Engineering a Minibinder Against Arginine–tRNA Ligase

The target is arginine–tRNA ligase, the enzyme that attaches arginine to its tRNA; the sequence used here may represent a single domain. The binding site is a largely helical surface bordered by loops.

Target sequence: MSAVRFNIIRVSPEKGINFRWEDALSFESDSAPFIMYSHARACSISRRLKAAGHDVDALVAEVQDWYGLSDSAAALVKRIATFAEALNNSIVGQRPNLFSSYLLALATEYNRFYHDNHVMEDTGINSRNLALSETARELIAAGCEGLGIIAVESM

Starting minibinder, 92 residues: MPSILRRMAVITILALIQNLDDDSEEALRSVLSFIASSFSEDEREEVFEELEESYDDDVAEAMKRALSRNDGNPDVAAALREILRSPYREAR

Backbone model:
Amino acid sequence: MSAVRFNIIRVSPEKGINFRWEDALSFESDSAPFIMYSHARACSISRRLKAAGHDVDALVAEVQDWYGLSDSAAALVKRIATFAEALNNSIVGQRPNLFSSYLLALATEYNRFYHDNHVMEDTGINSRNLALSETARELIAAGCEGLGIIAVESM
Amino acid sequence: MPSILRRMAVITILALIQNLDDDSEEALRSVLSFIASSFSEDEREEVFEELEESYDDDVAEAMKRALSRNDGNPDVAAALREILRSPYREAR
């Protein structure tokens, strides 16, 4: 069980007569492949940098200058900021489809970010974009674990 | 607390403060509420130390005061107000 899921959710699932993870998973027939694909994209970036000898965690930890984010990067940041609230609201409010919709939005905004913002540039590694990609990678994985969806690391 | 949640909190606060727009207030409130409700005192201190090292001592201290109130009831609204009054916002 994910530590994220345990630390955020305090509702008892065995007594959750109105909240069912199966209801949240109903969206997976239409959207789960897209979320898994988005996660695989983020994993590919992380894997390639590690294979090239970079310390990804160190690069992320050193980022201090965030001024001038692209529109898609700013949208991704705002989406990431609401992860814990979205998960908690879906559990406490007994509205499992809210978290499924959140996770689809996160994946969608990650893919827009991915398209417009490059981590590996001709001038070197864009550590700011790497930090956002790594955060999205881990949150998509945690969200998928909460929904019972296997996070795909490659396609 | 998984390290990803602390990293998520620090990154999003830094990125939002430095790129404030019409929708930033709601996003900031969300991450501050998460810190206030789910982080231990030690975990919150780690966040404040990273913000102090990465951004601005005065903003980090104002957030620390608001989220570490003596009565044990963090004041997310006060922390948000201090962020939104930041000289960086006014200078831009």
């Amino acid at each position: 069980m994910s530590a994220v899921r345990f630390n955020i959710i305090r509702v008892s699932p065995e007594k959750g007569i109105n909240f069912r993870w199966e209801d949240a998973l109903s969206f997976e027939s239409d959207s789960a492949p897209f979320i898994m694909y988005s996660h695989a994209r983020a994993c590919s970036i992380s894997r390639r940098l590690k294979a090239a000898g970079h310390d990804v965690d160190a690069l992320v930890a050193e980022v201090q200058d965030w001024y001038g984010l692209s529109d898609s990067a700013a949208a991704l940041v705002k989406r990431i900021a609401t992860f814990a609230e979205a998960l908690n609201n879906s559990i406490v409010g007994q509205r499992p489809n809210l978290f499924s919709s959140y996770l689809l939005a996160l994946a969608t905004e990650y893919n827009r970010f991915y398209h417009d913002n490059h981590v590996m540039e001709d001038t070197g590694i864009n550590s700011r974009n790497l930090a956002l990609s790594e955060t999205a990678r881990e949150l998509i994985a945690a969200g998928c674990e909460g929904l019972g969806i296997i996070a795909v690391e490659s396609m | 607390m998984p390290s990803i949640l602390r990293r998520m909190a620090v990154i999003t606060i830094l990125a939002l403060i430095q790129n404030l727009d019409d929708d930033s207030e709601e996003a900031l409130r969300s991450v501050l509420s998460f810190i206030a409700s789910s982080f231990s005192e030690d975990e919150r201190e780690e966040v404040f130390e990273e913000l102090e090292e990465s951004y601005d001592d005065d903003v980090a201290e104002a957030m620390k005061r608001a989220l570490s109130r003596n009565d044990g009831n963090p004041d997310v609204a006060a922390a948000l107000r201090e962020i939104l009054r930041s000289p960086y916002r006014e200078a831009r």

Nothing here has been measured, and all structures and effects on binding are computed predictions.

At the start, binder helix 1 lies across target residues W66, V77, I80 and A81, while the binder's Q18 and N19 hydrogen-bond to the backbone of the target loop from Q64 to L69. Binder helix 2 follows the target from K78 to E85. Each step mutates the current lead, meaning the best design so far, and is judged against it.

Step 1. T12A shortens a helix 1 residue that contacts target V77, I80 and A81, and A27P replaces a helix 2 alanine resting against target K78. Against the target, this form is predicted to perform better than the starting design, and it becomes the current lead. A12 retains the A81 contact and P27 stays against K78, while binder M8 and L16 reach target L139 and K78, respectively. Alanine may let helix 1 settle closer, and proline may steady the early part of helix 2, but their contributions cannot be separated.

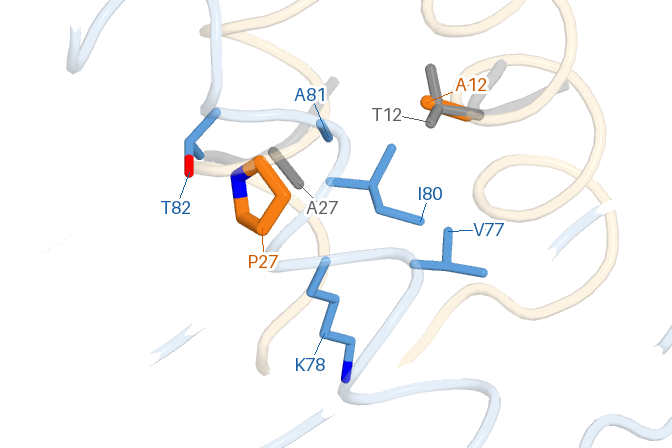
T12A and A27P beside target V77, K78, I80, A81 and T82, with old side chains gray, new ones orange and target residues blue. Here and below, any dashes link polar atoms that lie close in one sampled model; the text counts only contacts that most of the models share.

Step 2. S24D changes a helix 2 serine that grazes target K78, and R89N changes a loop residue with no lasting target contact. For predicted binding, the pair is harmful, and it is dropped. D24 forms a salt bridge with K78, and binder R7 gains one with target D57, but binder L16 and V31 lose their respective contacts with target K78 and A81. Exposed charge pairs may be poor compensation for nonpolar packing.

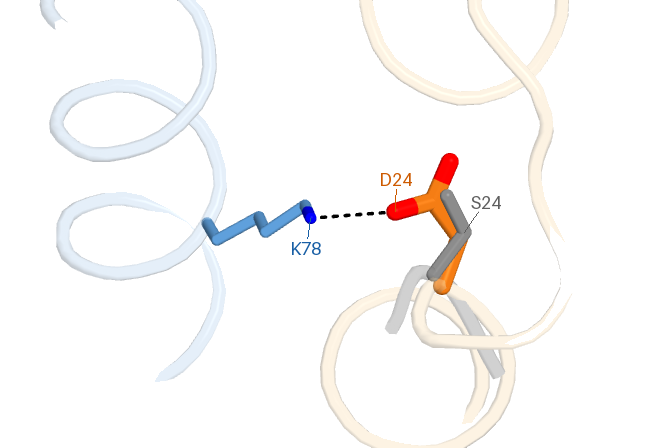
S24D beside target K78.

Step 3. D23E lengthens a loop residue lying against target K78, and E50Q neutralizes a helix 3 residue that skims target Q64. The variant is expected to bind about as tightly as the current lead, which stays. E23 makes a salt bridge with K78, and Q50 has no steady partner. The bridge may add little because binder D21 already pairs with that lysine.

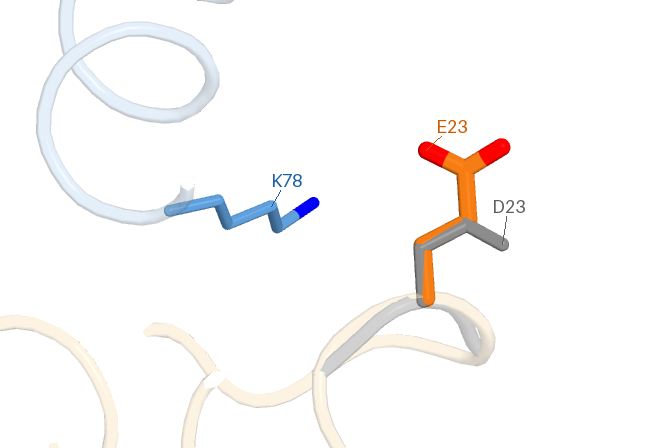
D23E beside target K78.

Step 4. Q18E alters the helix 1 glutamine that contacts target W66 and hydrogen-bonds to the backbone of Q64, W66 and Y67. E50K reverses a charge at the edge of target Q64. In the model, this form performs on a par with the current lead and is not kept. E18 loses the hydrogen bonds and approaches the like-charged target D65, but lies against W66 and Y67, while K50 brushes target A61. Added packing, including binder I4 against target L139, may offset the loss.

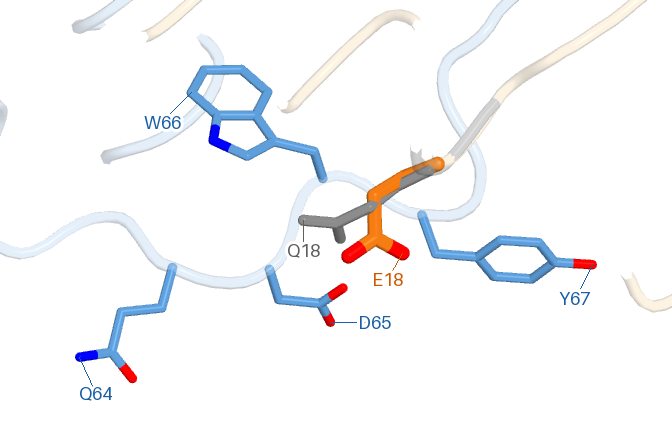
Q18E beside target Q64, D65, W66 and Y67.

Step 5. I11S replaces a helix 1 isoleucine that leans on target W66, and Y55F alters a helix 3 residue outside the interface. For computed binding, the mutations are inconsequential, and neither is retained. S11 scarcely reaches W66, and binder M8 and V31 lose contact with target L139 and A81, respectively. A large hydrophobic side chain appears dispensable at position 11.

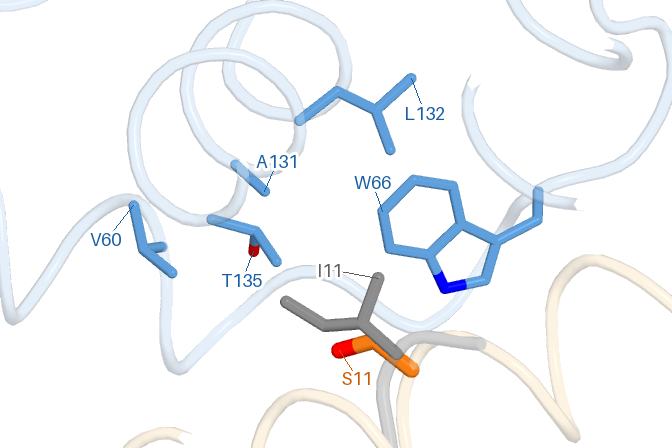
I11S among target V60, W66, A131, L132 and T135.

Step 6. In helix 2, R29K replaces an arginine salt-bridged to target E85, and S33K replaces a serine with no stable target contact. The variant is predicted to bind much like the current lead, which remains. K29 disengages and K33 takes over the bridge, suggesting that E85 accepts a partner from either helical turn.

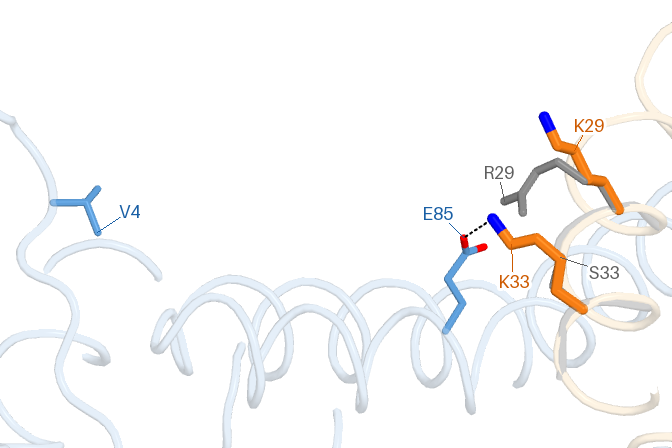
R29K and S33K with target V4 and E85.

Step 7. V31P replaces a helix 2 valine touching target A81, and R92H replaces the terminal arginine, which contacts target Y67 and pairs with D65. Against the target, this form is predicted to perform far worse than the current lead, and it is discarded. P31 and H92 still meet A81 and Y67, but the D65 bridge disappears, the binder shifts, and its D21 loses the bridge to target K78. Proline lacks a backbone amide hydrogen and may distort helix 2 here, a turn deeper than position 27, although R92H could also contribute.

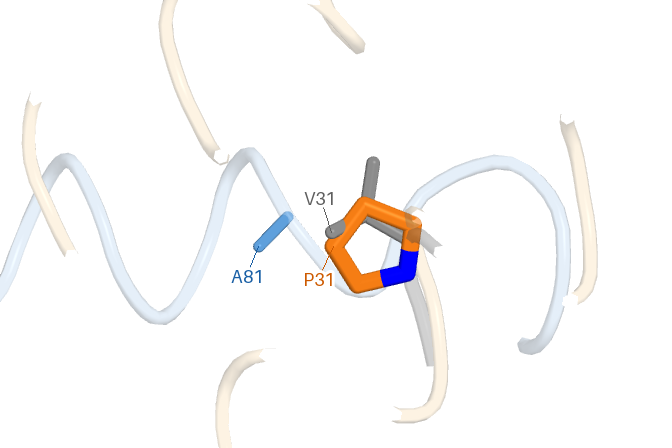
V31P beside target A81.

Step 8. P27M replaces the helix 2 proline against target K78, and E90A changes a loop residue with no regular target partner. For modelled binding, the pair is severely harmful and is rejected. M27 contacts target K78 and T82, while binder L16 loses K78 and binder R29 loses its bridge to target E85. New salt bridges form from binder R7 and D23 to target D57 and K78. Losing proline's rigidity may matter, but the contacts do not explain so large a decline.

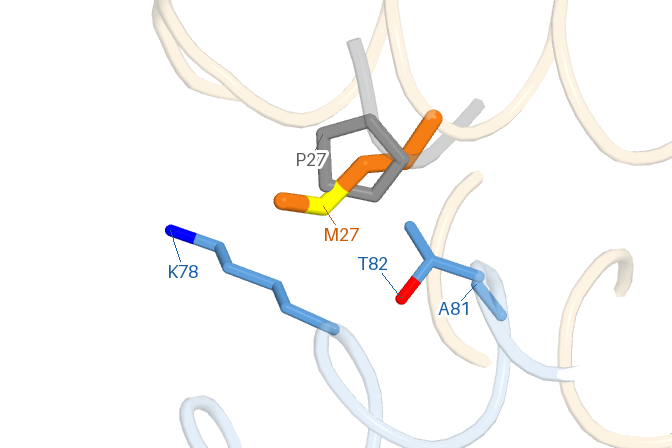
P27M beside target K78, A81 and T82.

Step 9. In helix 1, A15R enlarges an alanine nestled against target W66 and V77, and Q18H replaces the glutamine bonded to the target loop's backbone. The variant is expected to bind far more loosely than the current lead and is dropped. No reliable bound arrangement emerges, so its contacts are unknown. Arginine probably cannot fit the space that alanine occupies, though histidine may share responsibility.

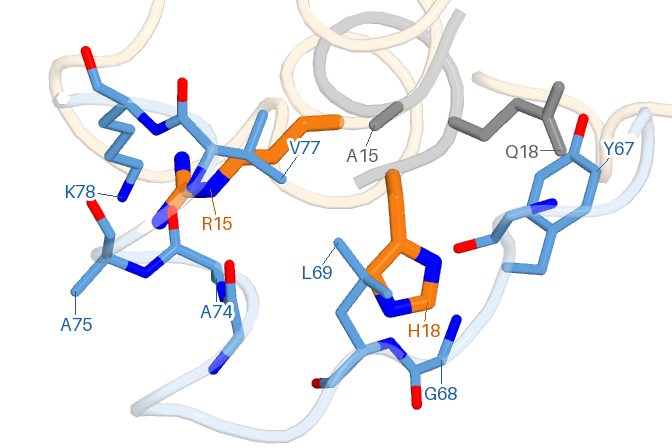
A15R and Q18H laid onto the earlier design's pose, near target W66, Y67, L69, V77 and K78.

Step 10. In helix 1, R7K replaces an arginine salt-bridged to target E138, and M8S shortens a methionine touching target I80, T135 and L139. Against the target, this form is predicted to perform better than the current lead, and both mutations are carried forward. K7 has no persistent contact, S8 keeps L139, and binder I4 now reaches L139 too. Less bulk may let the start of the helix seat more comfortably, but the contacts offer little explanation, and neither mutation can be credited alone.

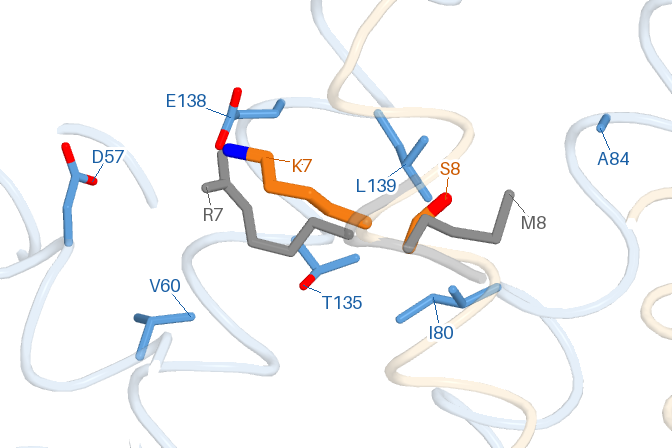
R7K and M8S near target I80, T135, E138 and L139.

Step 11. S33R in helix 2 and A91R in the terminal loop both replace residues without steady target contacts. For predicted binding, they are inconsequential, and the current lead stands. R33 lies along target E85 and forms a salt bridge as binder R29 loses its own, while R91 remains free. As in step 6, one bridge seems simply to replace another.

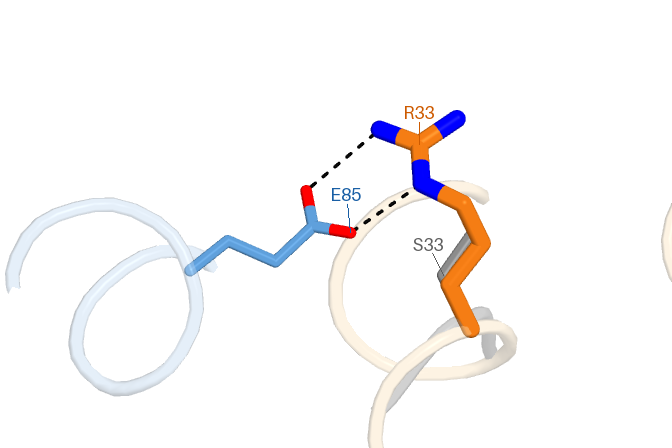
S33R beside target E85.

Step 12. D23N neutralizes a loop residue that now only grazes target K78, and R29H replaces the helix 2 partner of target E85. The variant is computed to bind about as well as the current lead and is not adopted. N23 remains marginal, and H29 gives up the salt bridge with no replacement, which suggests that this bridge is not essential.

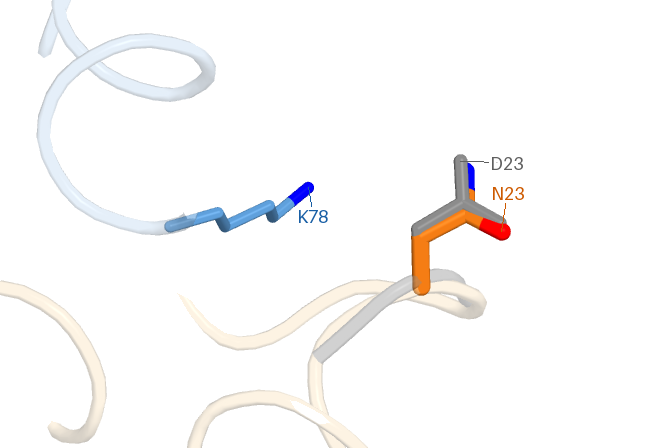
D23N beside target K78.

Step 13. N73D changes a loop residue outside the interface, and Y88E replaces a loop tyrosine resting on target Y67. In the model, this form performs on a par with the current lead, which is retained. D73 stays unengaged, and E88 hardly meets Y67. The aromatic contact therefore seems to contribute little.

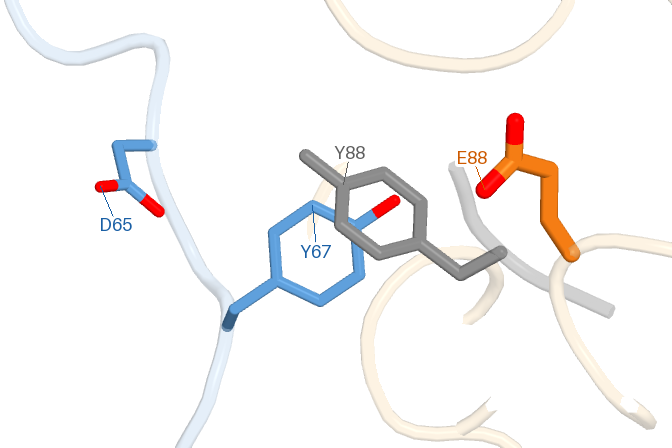
Y88E beside target D65 and Y67.

Step 14. In helix 2, P27Q replaces the proline against target K78, and S37W enlarges a serine that brushes target V4. For computed binding, the pair makes little difference and is not kept. Q27 maintains the K78 contact, while W37 only skims target V4, F6 and R10. Binder S30 and S33 gain packing against target E85 and F6, as binder V31 loses target A81. Proline is apparently not required here, so step 8 may reflect methionine itself, E90A or the different lead; S37W could also mask a cost.

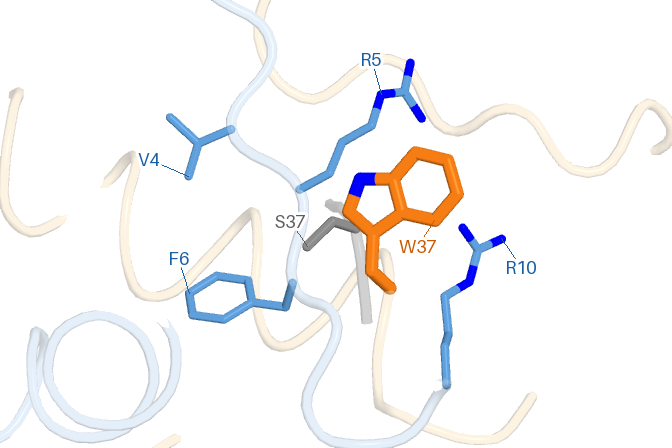
S37W near target V4, R5, F6 and R10.

Step 15. R29Q removes the helix 2 charge paired with target E85, and E53D shortens a helix 3 residue in slight contact with target Q64. The variant is predicted to bind more loosely than the current lead and is set aside. Q29 loses the bridge, and D53 still grazes Q64. Because losing that bridge is tolerated in step 12, the contacts leave this decline unexplained.

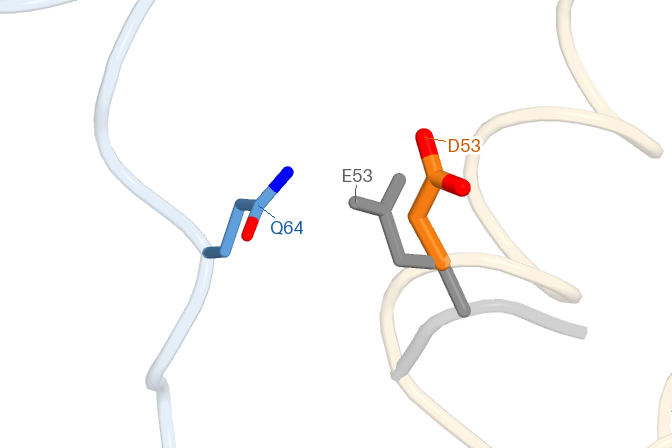
E53D beside target Q64.

The best design overall comes from step 10 and carries R7K, M8S, T12A and A27P. It is predicted to bind better than the starting design, and its interface is modelled with confidence.

Final sequence: MPSILRKSAVIAILALIQNLDDDSEEPLRSVLSFIASSFSEDEREEVFEELEESYDDDVAEAMKRALSRNDGNPDVAAALREILRSPYREAR

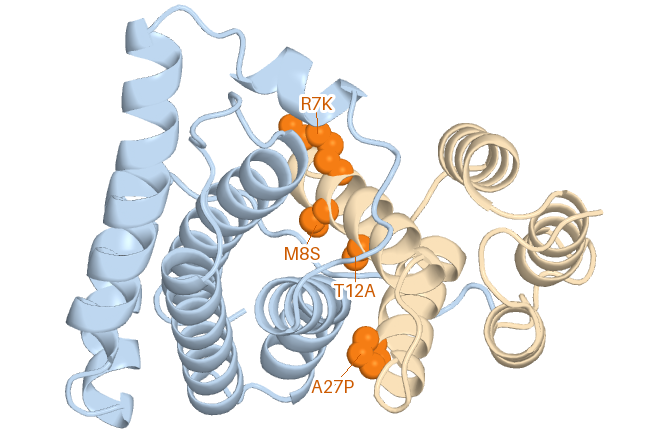
The final complex, with the target pale blue, the binder pale orange and side chains that differ from the start as orange spheres.

The predictions favor a binder with a compact, mostly nonpolar helix 1 face: A12, A15 and L16 cover target W66, V77, K78 and A81, while I4, L5 and a small residue at position 8 meet target F83, E138 and L139. The amides of binder Q18 and N19 bond to the target loop's backbone, although glutamate is tolerated at 18 and position 19 is untested. On helix 2, P27, S30, V31 and F34 follow the target from K78 to E85, with proline or glutamine acceptable at 27.

Binder D21 supplies an acid for target K78, and a basic residue at 29 or 33 can serve target E85, but extra or relocated salt bridges bring no predicted gain. The predictions disfavor variants with arginine at 15, methionine at 27 or proline at 31 most strongly. Since each comes with a second mutation, these warnings remain inferences.